The binder, a helical miniprotein of 78 residues, covered a surface of strands, loops and a short helical segment, where aromatic side chains and leucines lay among several arginines. That surface belonged to an RNA 2',3'-cyclic phosphodiesterase from Janthinobacterium. No binder here was made or assayed, and all structures and binding effects were computed.

Target sequence: MSPDTHCPRLFYALWPDAATRAALAAWQARLQGKPVRVDKLHLTLAFLGQRPASDLPALLAILAQLPARPMPLLFDHASHFTQLALAWAALAQPSPALLDLRAACMRSLAQQGLAPRFEHDRFTPHVTLARQAPPPASQDFAPIAWQADELVLVESLKSSGDYRIVASRKLT

Starting binder: MSKKKLTKKEKEREKKFNKELKKIKKDFEKAIKNGGTKQDFEDLYEQLVQAQFKYQPRESKKVKEFSQEIIKQIKKLE

Predicted starting complex, target first:
Amino acid sequence: MSPDTHCPRLFYALWPDAATRAALAAWQARLQGKPVRVDKLHLTLAFLGQRPASDLPALLAILAQLPARPMPLLFDHASHFTQLALAWAALAQPSPALLDLRAACMRSLAQQGLAPRFEHDRFTPHVTLARQAPPPASQDFAPIAWQADELVLVESLKSSGDYRIVASRKLT
Amino acid sequence: MSKKKLTKKEKEREKKFNKELKKIKKDFEKAIKNGGTKQDFEDLYEQLVQAQFKYQPRESKKVKEFSQEIIKQIKKLE
């Protein structure tokens, strides 16, 4: 009955443009397993989990105010977690700009009392490519240069597994 | 090849991973009992993936077997 009972499951992410999605899909075609849907490919900045809808104004303000500029990201290999059968695109080197953005995001969340439960978690930038996947047979992947310029707050919809962009910010 | 000893920080991260794993297993048991949907099990798998990235624990047979149990439920409900 009341909108106050809605608890969206949320995350912040860098959102690939169409060309980057196409390049990631080309990597997916060289992998076995179940590919992540192309429209769900993303680089998670911060996973927030389920949040009361009353947190949204603060989360939107953080999105708008994070000190972020367009940044180059270079994916140069596919990595794999054997125990999860998960293949993912890995960065050559996480840039200082990306690490600074993650740190600023976590600081802003903490200042609002909204930080995820584990303040000192590691940040491993990645794009998940395939589930139920064996290790990649080779590393013959064309590197992907992605000029990341779109920061989003996303709802992960429990009923469908779809993503809904709650808000988007173009970085300039 | 012998196993390498974990540093203090690595031991702390594995303890945190095991706490998360325990919660995920508890929620898995609830989903089984309550007749969870395919999406419920996909969400649990995603939580396990996020815990793996966050803490990067050593690989273990128990985690691999649990991951396979979740995947089995997802496939059963397709």

Each step changed the baseline, meaning the best design so far. Replaced residues always belonged to the binder.

## Step 1: positions 45 and 46

Lysine went in place of Tyr45 and aspartate in place of Glu46, both in helix 2. The tyrosine had touched target Leu86 and Arg131 and hydrogen-bonded to the Leu84 backbone; the glutamate had paired with Arg131.

I called this a predicted winner for binding, and it became the baseline. Lys45 kept the hydrogen bond and leaned on target Leu84, while Asp46 kept the salt bridge. Such similar contacts left the gain unexplained.

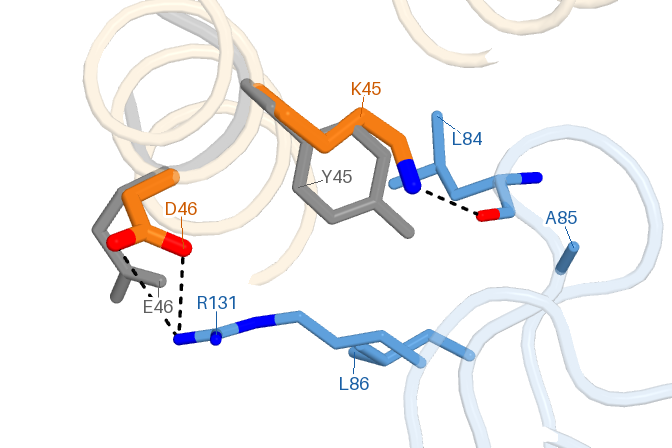
Lys45 and Asp46 near target Leu84, Leu86 and Arg131, with old side chains gray, new ones orange and target residues blue. Each close-up shows one of several predicted models, with close polar atoms joined by dashes; the discussion ignores those that don't recur across predictions.

## Step 2: positions 48 and 74

Alanine went in place of Leu48, which had rested against target Leu84, and valine in place of helix 3's Ile74, which had grazed Gln132.

The modelled complex bound far less tightly than the baseline. No reliable pose emerged. Losing the hydrophobic leucine pairing was a plausible cause, though either truncation could have weakened the binder's own core.

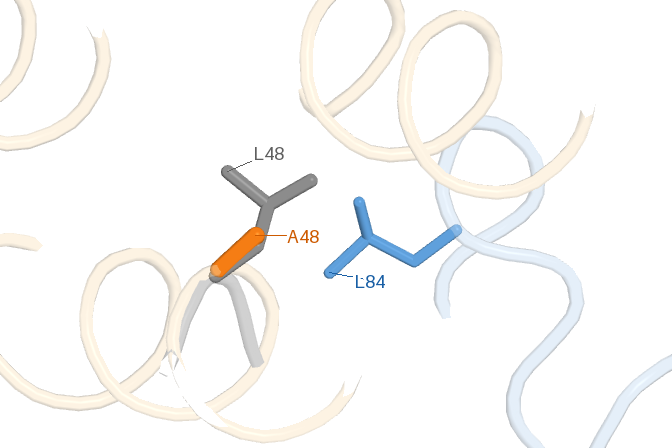
Alanine in place of Leu48 near target Leu84, with the variant superimposed on the earlier pose.

## Step 3: positions 38, 49 and 78

Phenylalanine went in place of Lys38, asparagine in place of Val49 and leucine in place of the terminal Glu78. Lys38 had sat near target Lys34, Glu78 had paired with that lysine, and Val49 had contacted Leu84 and Leu86.

Adopting these would have meant a large predicted loss of binding. The binder could not be placed with confidence. I suspected the polar asparagine facing the target's leucines, but it was not tried alone.

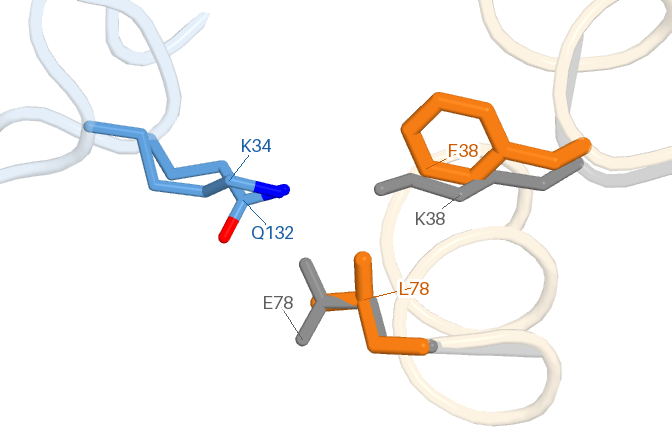
Leu78 and Phe38 with target Lys34 and Gln132, the variant overlaid on the earlier pose.

## Step 4: positions 48 and 50

Methionine went in place of Leu48 and leucine in place of Gln50, which had touched target Leu84 and Phe47 respectively.

This binder underperformed the baseline in predicted binding. Both partners were retained, but contacts elsewhere lapsed, including binder Val49's with target Leu84. The new shapes may have seated helix 2 less well.

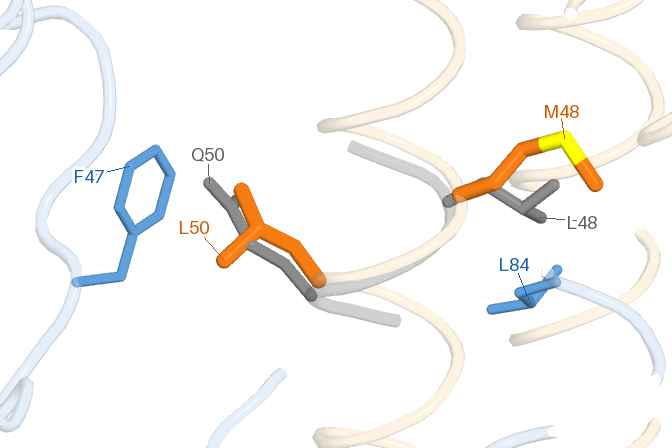
Met48 and Leu50 with target Leu84 and Phe47.

## Step 5: positions 29 and 64

Lysine went in place of Glu29, which had no lasting target contact, and arginine in place of Lys64, which had lain against target Gln83.

My comment on the prediction: these seemed not to matter for binding. Lys29 stayed off the interface and Arg64 still met Gln83, as suited a conservative exchange. Binder Lys54 lost contacts without evident cost.

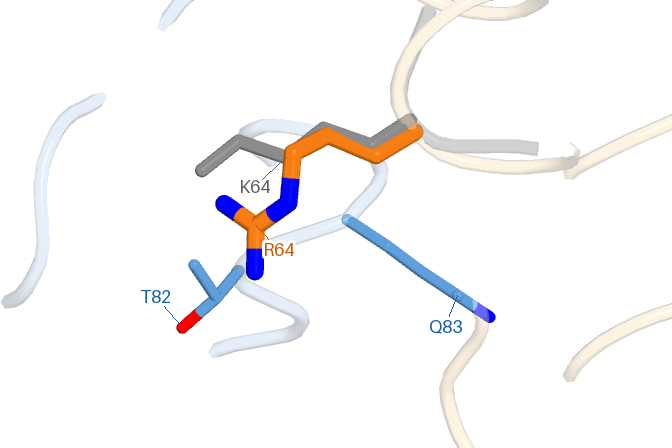
Arginine in place of Lys64 beside target Thr82 and Gln83.

## Step 6: positions 20 and 59

Alanine went in place of Glu20, which had brushed target Phe118, and aspartate in place of the loop residue Glu59, which had touched Gln83.

I called the pair neutral for predicted binding. Neither new residue held a contact. Gains elsewhere, including a salt bridge from binder Lys54 to target Asp121, may have offset the losses.

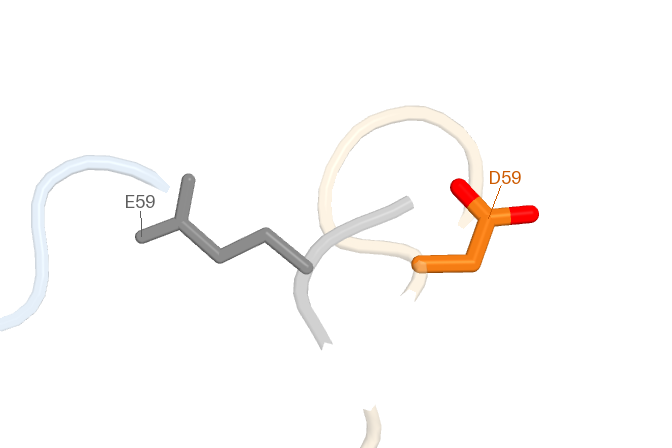
Aspartate in place of Glu59, with the old binder laid onto the new pose and no target residue near enough to draw.

## Step 7: positions 13, 45 and 54

Tyrosine went in place of Arg13, phenylalanine in place of Lys45 and alanine in place of Lys54. Arg13, in helix 1, had faced target Arg122, and Lys45 had held Leu84. Lys54 had touched Phe118 and Asp121 and made a backbone hydrogen bond with Arg122.

The computed complex bound more tightly, and all three replacements entered the baseline. Tyr13 lay against target Arg122, Phe45 met Leu84 and Arg131, and Ala54 kept Phe118 and the backbone bond. Binder Glu20 gained a salt bridge to target Arg117. Shedding positive charge and offering rings to arginines probably helped, though no replacement was isolated.

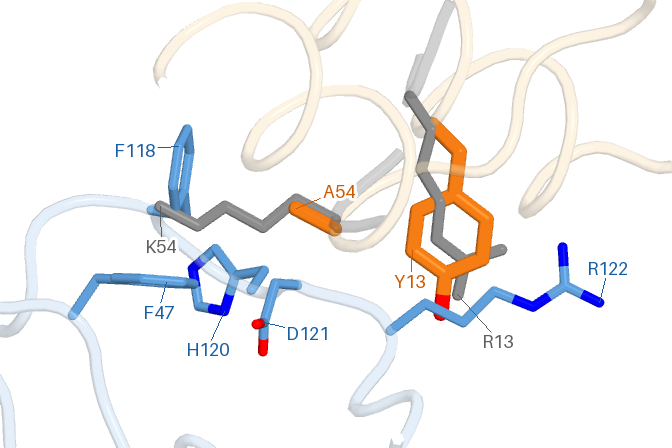
Ala54 and Tyr13 with target Phe118, Asp121 and Arg122.

## Step 8: positions 50 and 59

Methionine went in place of Gln50, which had touched target Phe47 and Phe118, and aspartate in place of Glu59, which had skimmed Thr82 and Gln83.

Taking these on would have left predicted binding about unchanged. Met50 reached both rings, plausibly because it resembles glutamine in length and flexibility. Asp59 again had no stable partner.

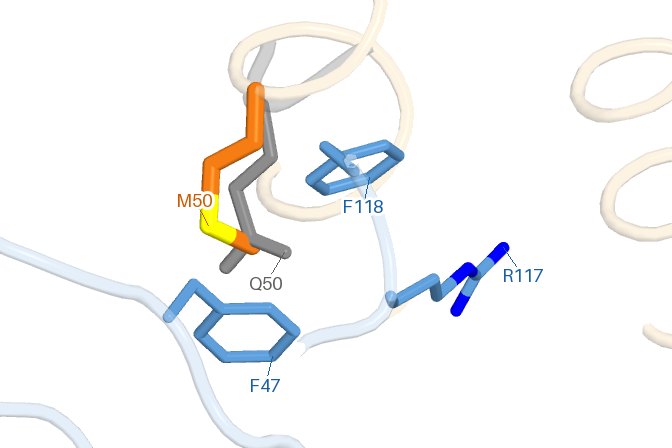
Methionine in place of Gln50 near target Phe47 and Phe118.

## Step 9: positions 13 and 56

Arginine went in place of Tyr13 and lysine in place of the loop residue Gln56. Both had contacted target Arg122, and Gln56 had hydrogen-bonded to Thr124.

This variant fell short of the baseline in modelled binding. The Thr124 bond survived, but both new side chains put positive charge beside Arg122, making repulsion the likely reason.

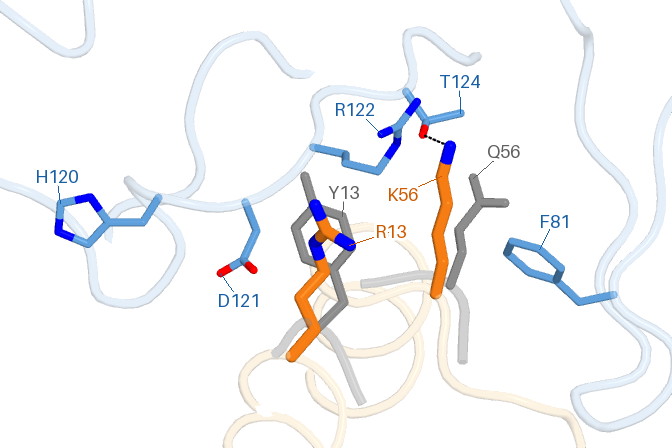
Lys56 and Arg13 with target Arg122 and Thr124.

## Step 10: positions 20 and 78

Aspartate went in place of Glu20, which had paired with target Arg117 and touched Phe118, and leucine in place of Glu78, the partner of Lys34.

My comment: no apparent effect on computed binding. Asp20 kept its salt bridge, while Leu78 left the target. The terminal charge pair thus looked dispensable, and Leu78 an unlikely cause of step 3's loss.

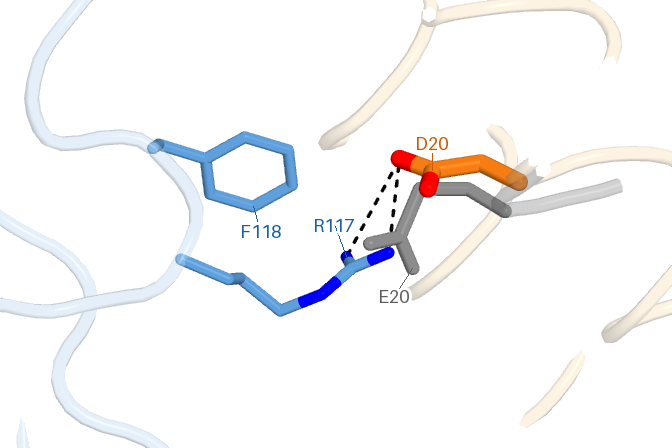
Aspartate in place of Glu20 near target Arg117 and Phe118.

## Step 11: positions 50 and 54

Tryptophan went in place of Gln50, which had met target Phe47 and Phe118, and tyrosine in place of Ala54, which had touched Phe118 and bonded to the Arg122 backbone.

I called this a loser for predicted binding. Trp50 touched target Arg9 and Phe47, and Tyr54 met both phenylalanines and hydrogen-bonded to the Phe47 backbone. The bond to Arg122 disappeared, however, perhaps because the bulky rings held the backbones apart.

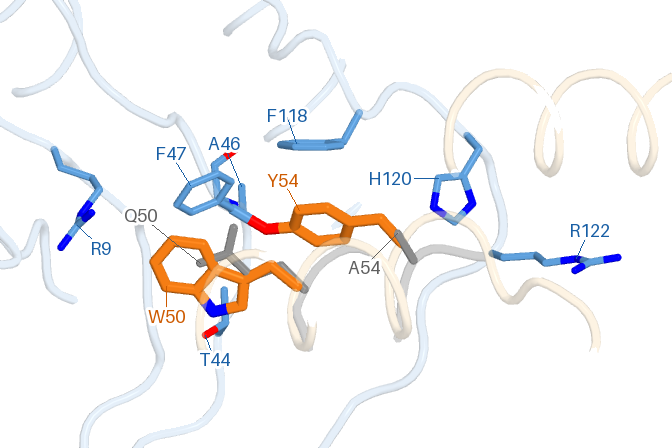
Tyr54 and Trp50 with target Arg9, Phe47, Phe118 and Arg122.

## Step 12: positions 13 and 42

Leucine went in place of Tyr13, which had rested on target Arg122, and alanine in place of Glu42, which had only grazed Arg131.

The complex was predicted to bind about as tightly as the baseline. Leu13 just reached target His120, and Ala42 had no steady contact. This suggested that avoiding positive charge at position 13 mattered more than having a ring.

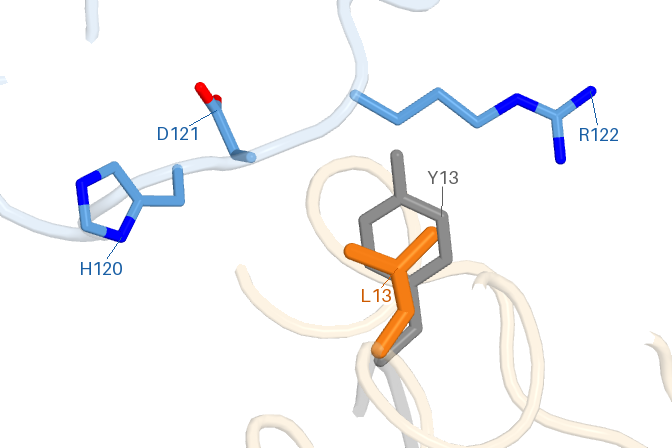
Leucine in place of Tyr13 near target His120 and Arg122.

## Step 13: positions 16 and 47

Phenylalanine went in place of Lys16, which had lightly touched target Glu119 and His120, and aspartate in place of Gln47, which had brushed Arg117.

Adopting both improved predicted binding, and they joined the baseline. Phe16 settled against target His120, and Asp47 formed a salt bridge with Arg9. Binder Asp46 switched from target Arg131 to Arg9, while binder Glu42 paired with Arg131. Ring packing, better charge matching or both could have supplied the gain.

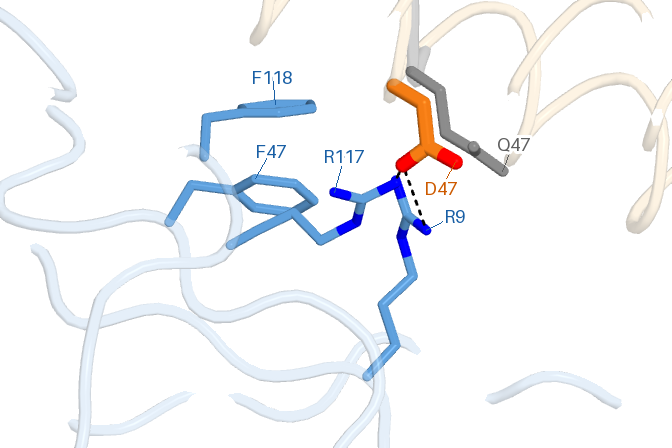
Aspartate in place of Gln47 with target Arg9, Phe47 and Arg117.

## Step 14: positions 46 and 51

Tyrosine went in place of Asp46, which had paired with target Arg9, and tryptophan in place of Ala51, which had touched Phe118.

This binder roughly matched the baseline in computed binding. Tyr46 hydrogen-bonded to target His42 and Thr44 and leaned on Phe47, possibly compensating for the lost salt bridge. Trp51 stayed on Phe118.

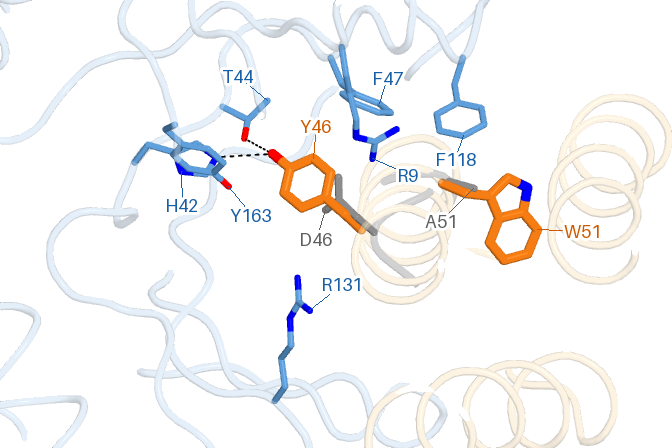
Tyr46 and Trp51 with target Arg9, His42, Thr44, Phe47 and Phe118.

## Step 15: positions 20, 42 and 64

Glutamine went in place of Glu20, aspartate in place of Glu42 and arginine in place of Lys64. The glutamates had paired with target Arg117 and Arg131 respectively, and the lysine had touched Gln83.

My comment: these seemed to make little difference to predicted binding. Each kept its partner, with Gln20 substituting a hydrogen bond for the salt bridge, so charge there appeared optional.

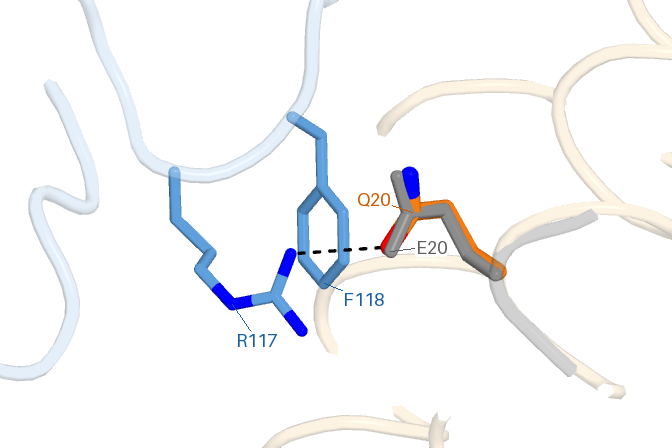
Glutamine in place of Glu20 near target Arg117 and Phe118.

## Step 16: positions 42 and 50

Isoleucine went in place of Glu42, the partner of target Arg131, and tryptophan in place of Gln50, which had contacted Phe47 and Phe118.

I called this a heavy loser for predicted binding. Trp50 kept both rings, but Ile42 lost Arg131, and the salt bridges from binder Asp40 and Asp43 to target Lys158 broke. Tryptophan may have displaced helix 2, although isoleucine's share could not be separated.

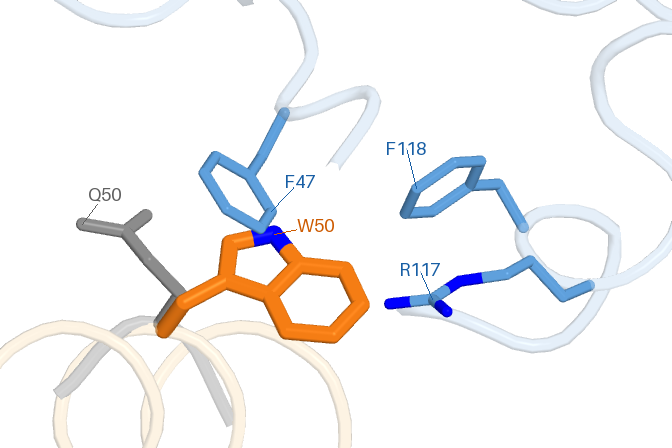
Tryptophan in place of Gln50 near target Phe47 and Phe118.

## What the target wanted

The best design came from step 13, carrying Tyr13, Phe16, Phe45, Asp46, Asp47 and Ala54. It had a confidently modelled interface and was predicted to bind far better than the start.

Final binder: MSKKKLTKKEKEYEKFFNKELKKIKKDFEKAIKNGGTKQDFEDLFDDLVQAQFAYQPRESKKVKEFSQEIIKQIKKLE

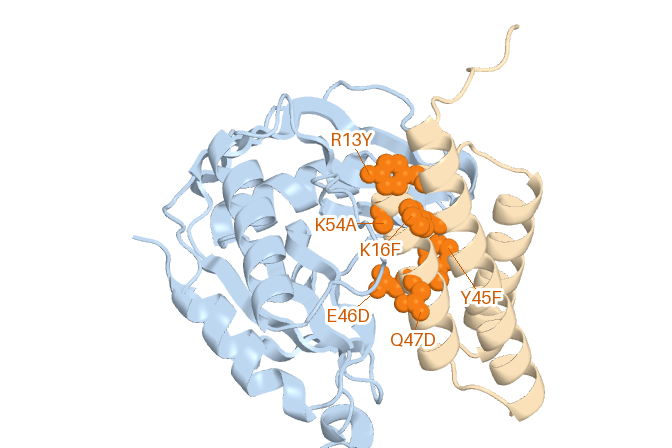
The final complex, target pale blue and binder pale orange, with side chains changed from the start as orange spheres.

Helix 2 carried most of the interface. The predictions favored keeping its hydrophobic Leu48 and Val49 against the target's Leu84 and Leu86. Binder Phe53, never varied, sat among target Phe81, Leu86, Trp88 and His126. Acids at binder positions 40, 42, 43, 46 and 47 complemented target Arg9, Arg131 and Lys158, though not every one was essential.

The predictions also favored an uncharged residue at binder position 13 and flexible glutamine or methionine at 50. Rings at 16 and 45 and a small side chain at 54 arrived in improving combinations. Best avoided were positive charge near target Arg122, a shortened or polar side chain facing the target's leucines, and tryptophan at binder position 50, although each was tried only alongside other replacements.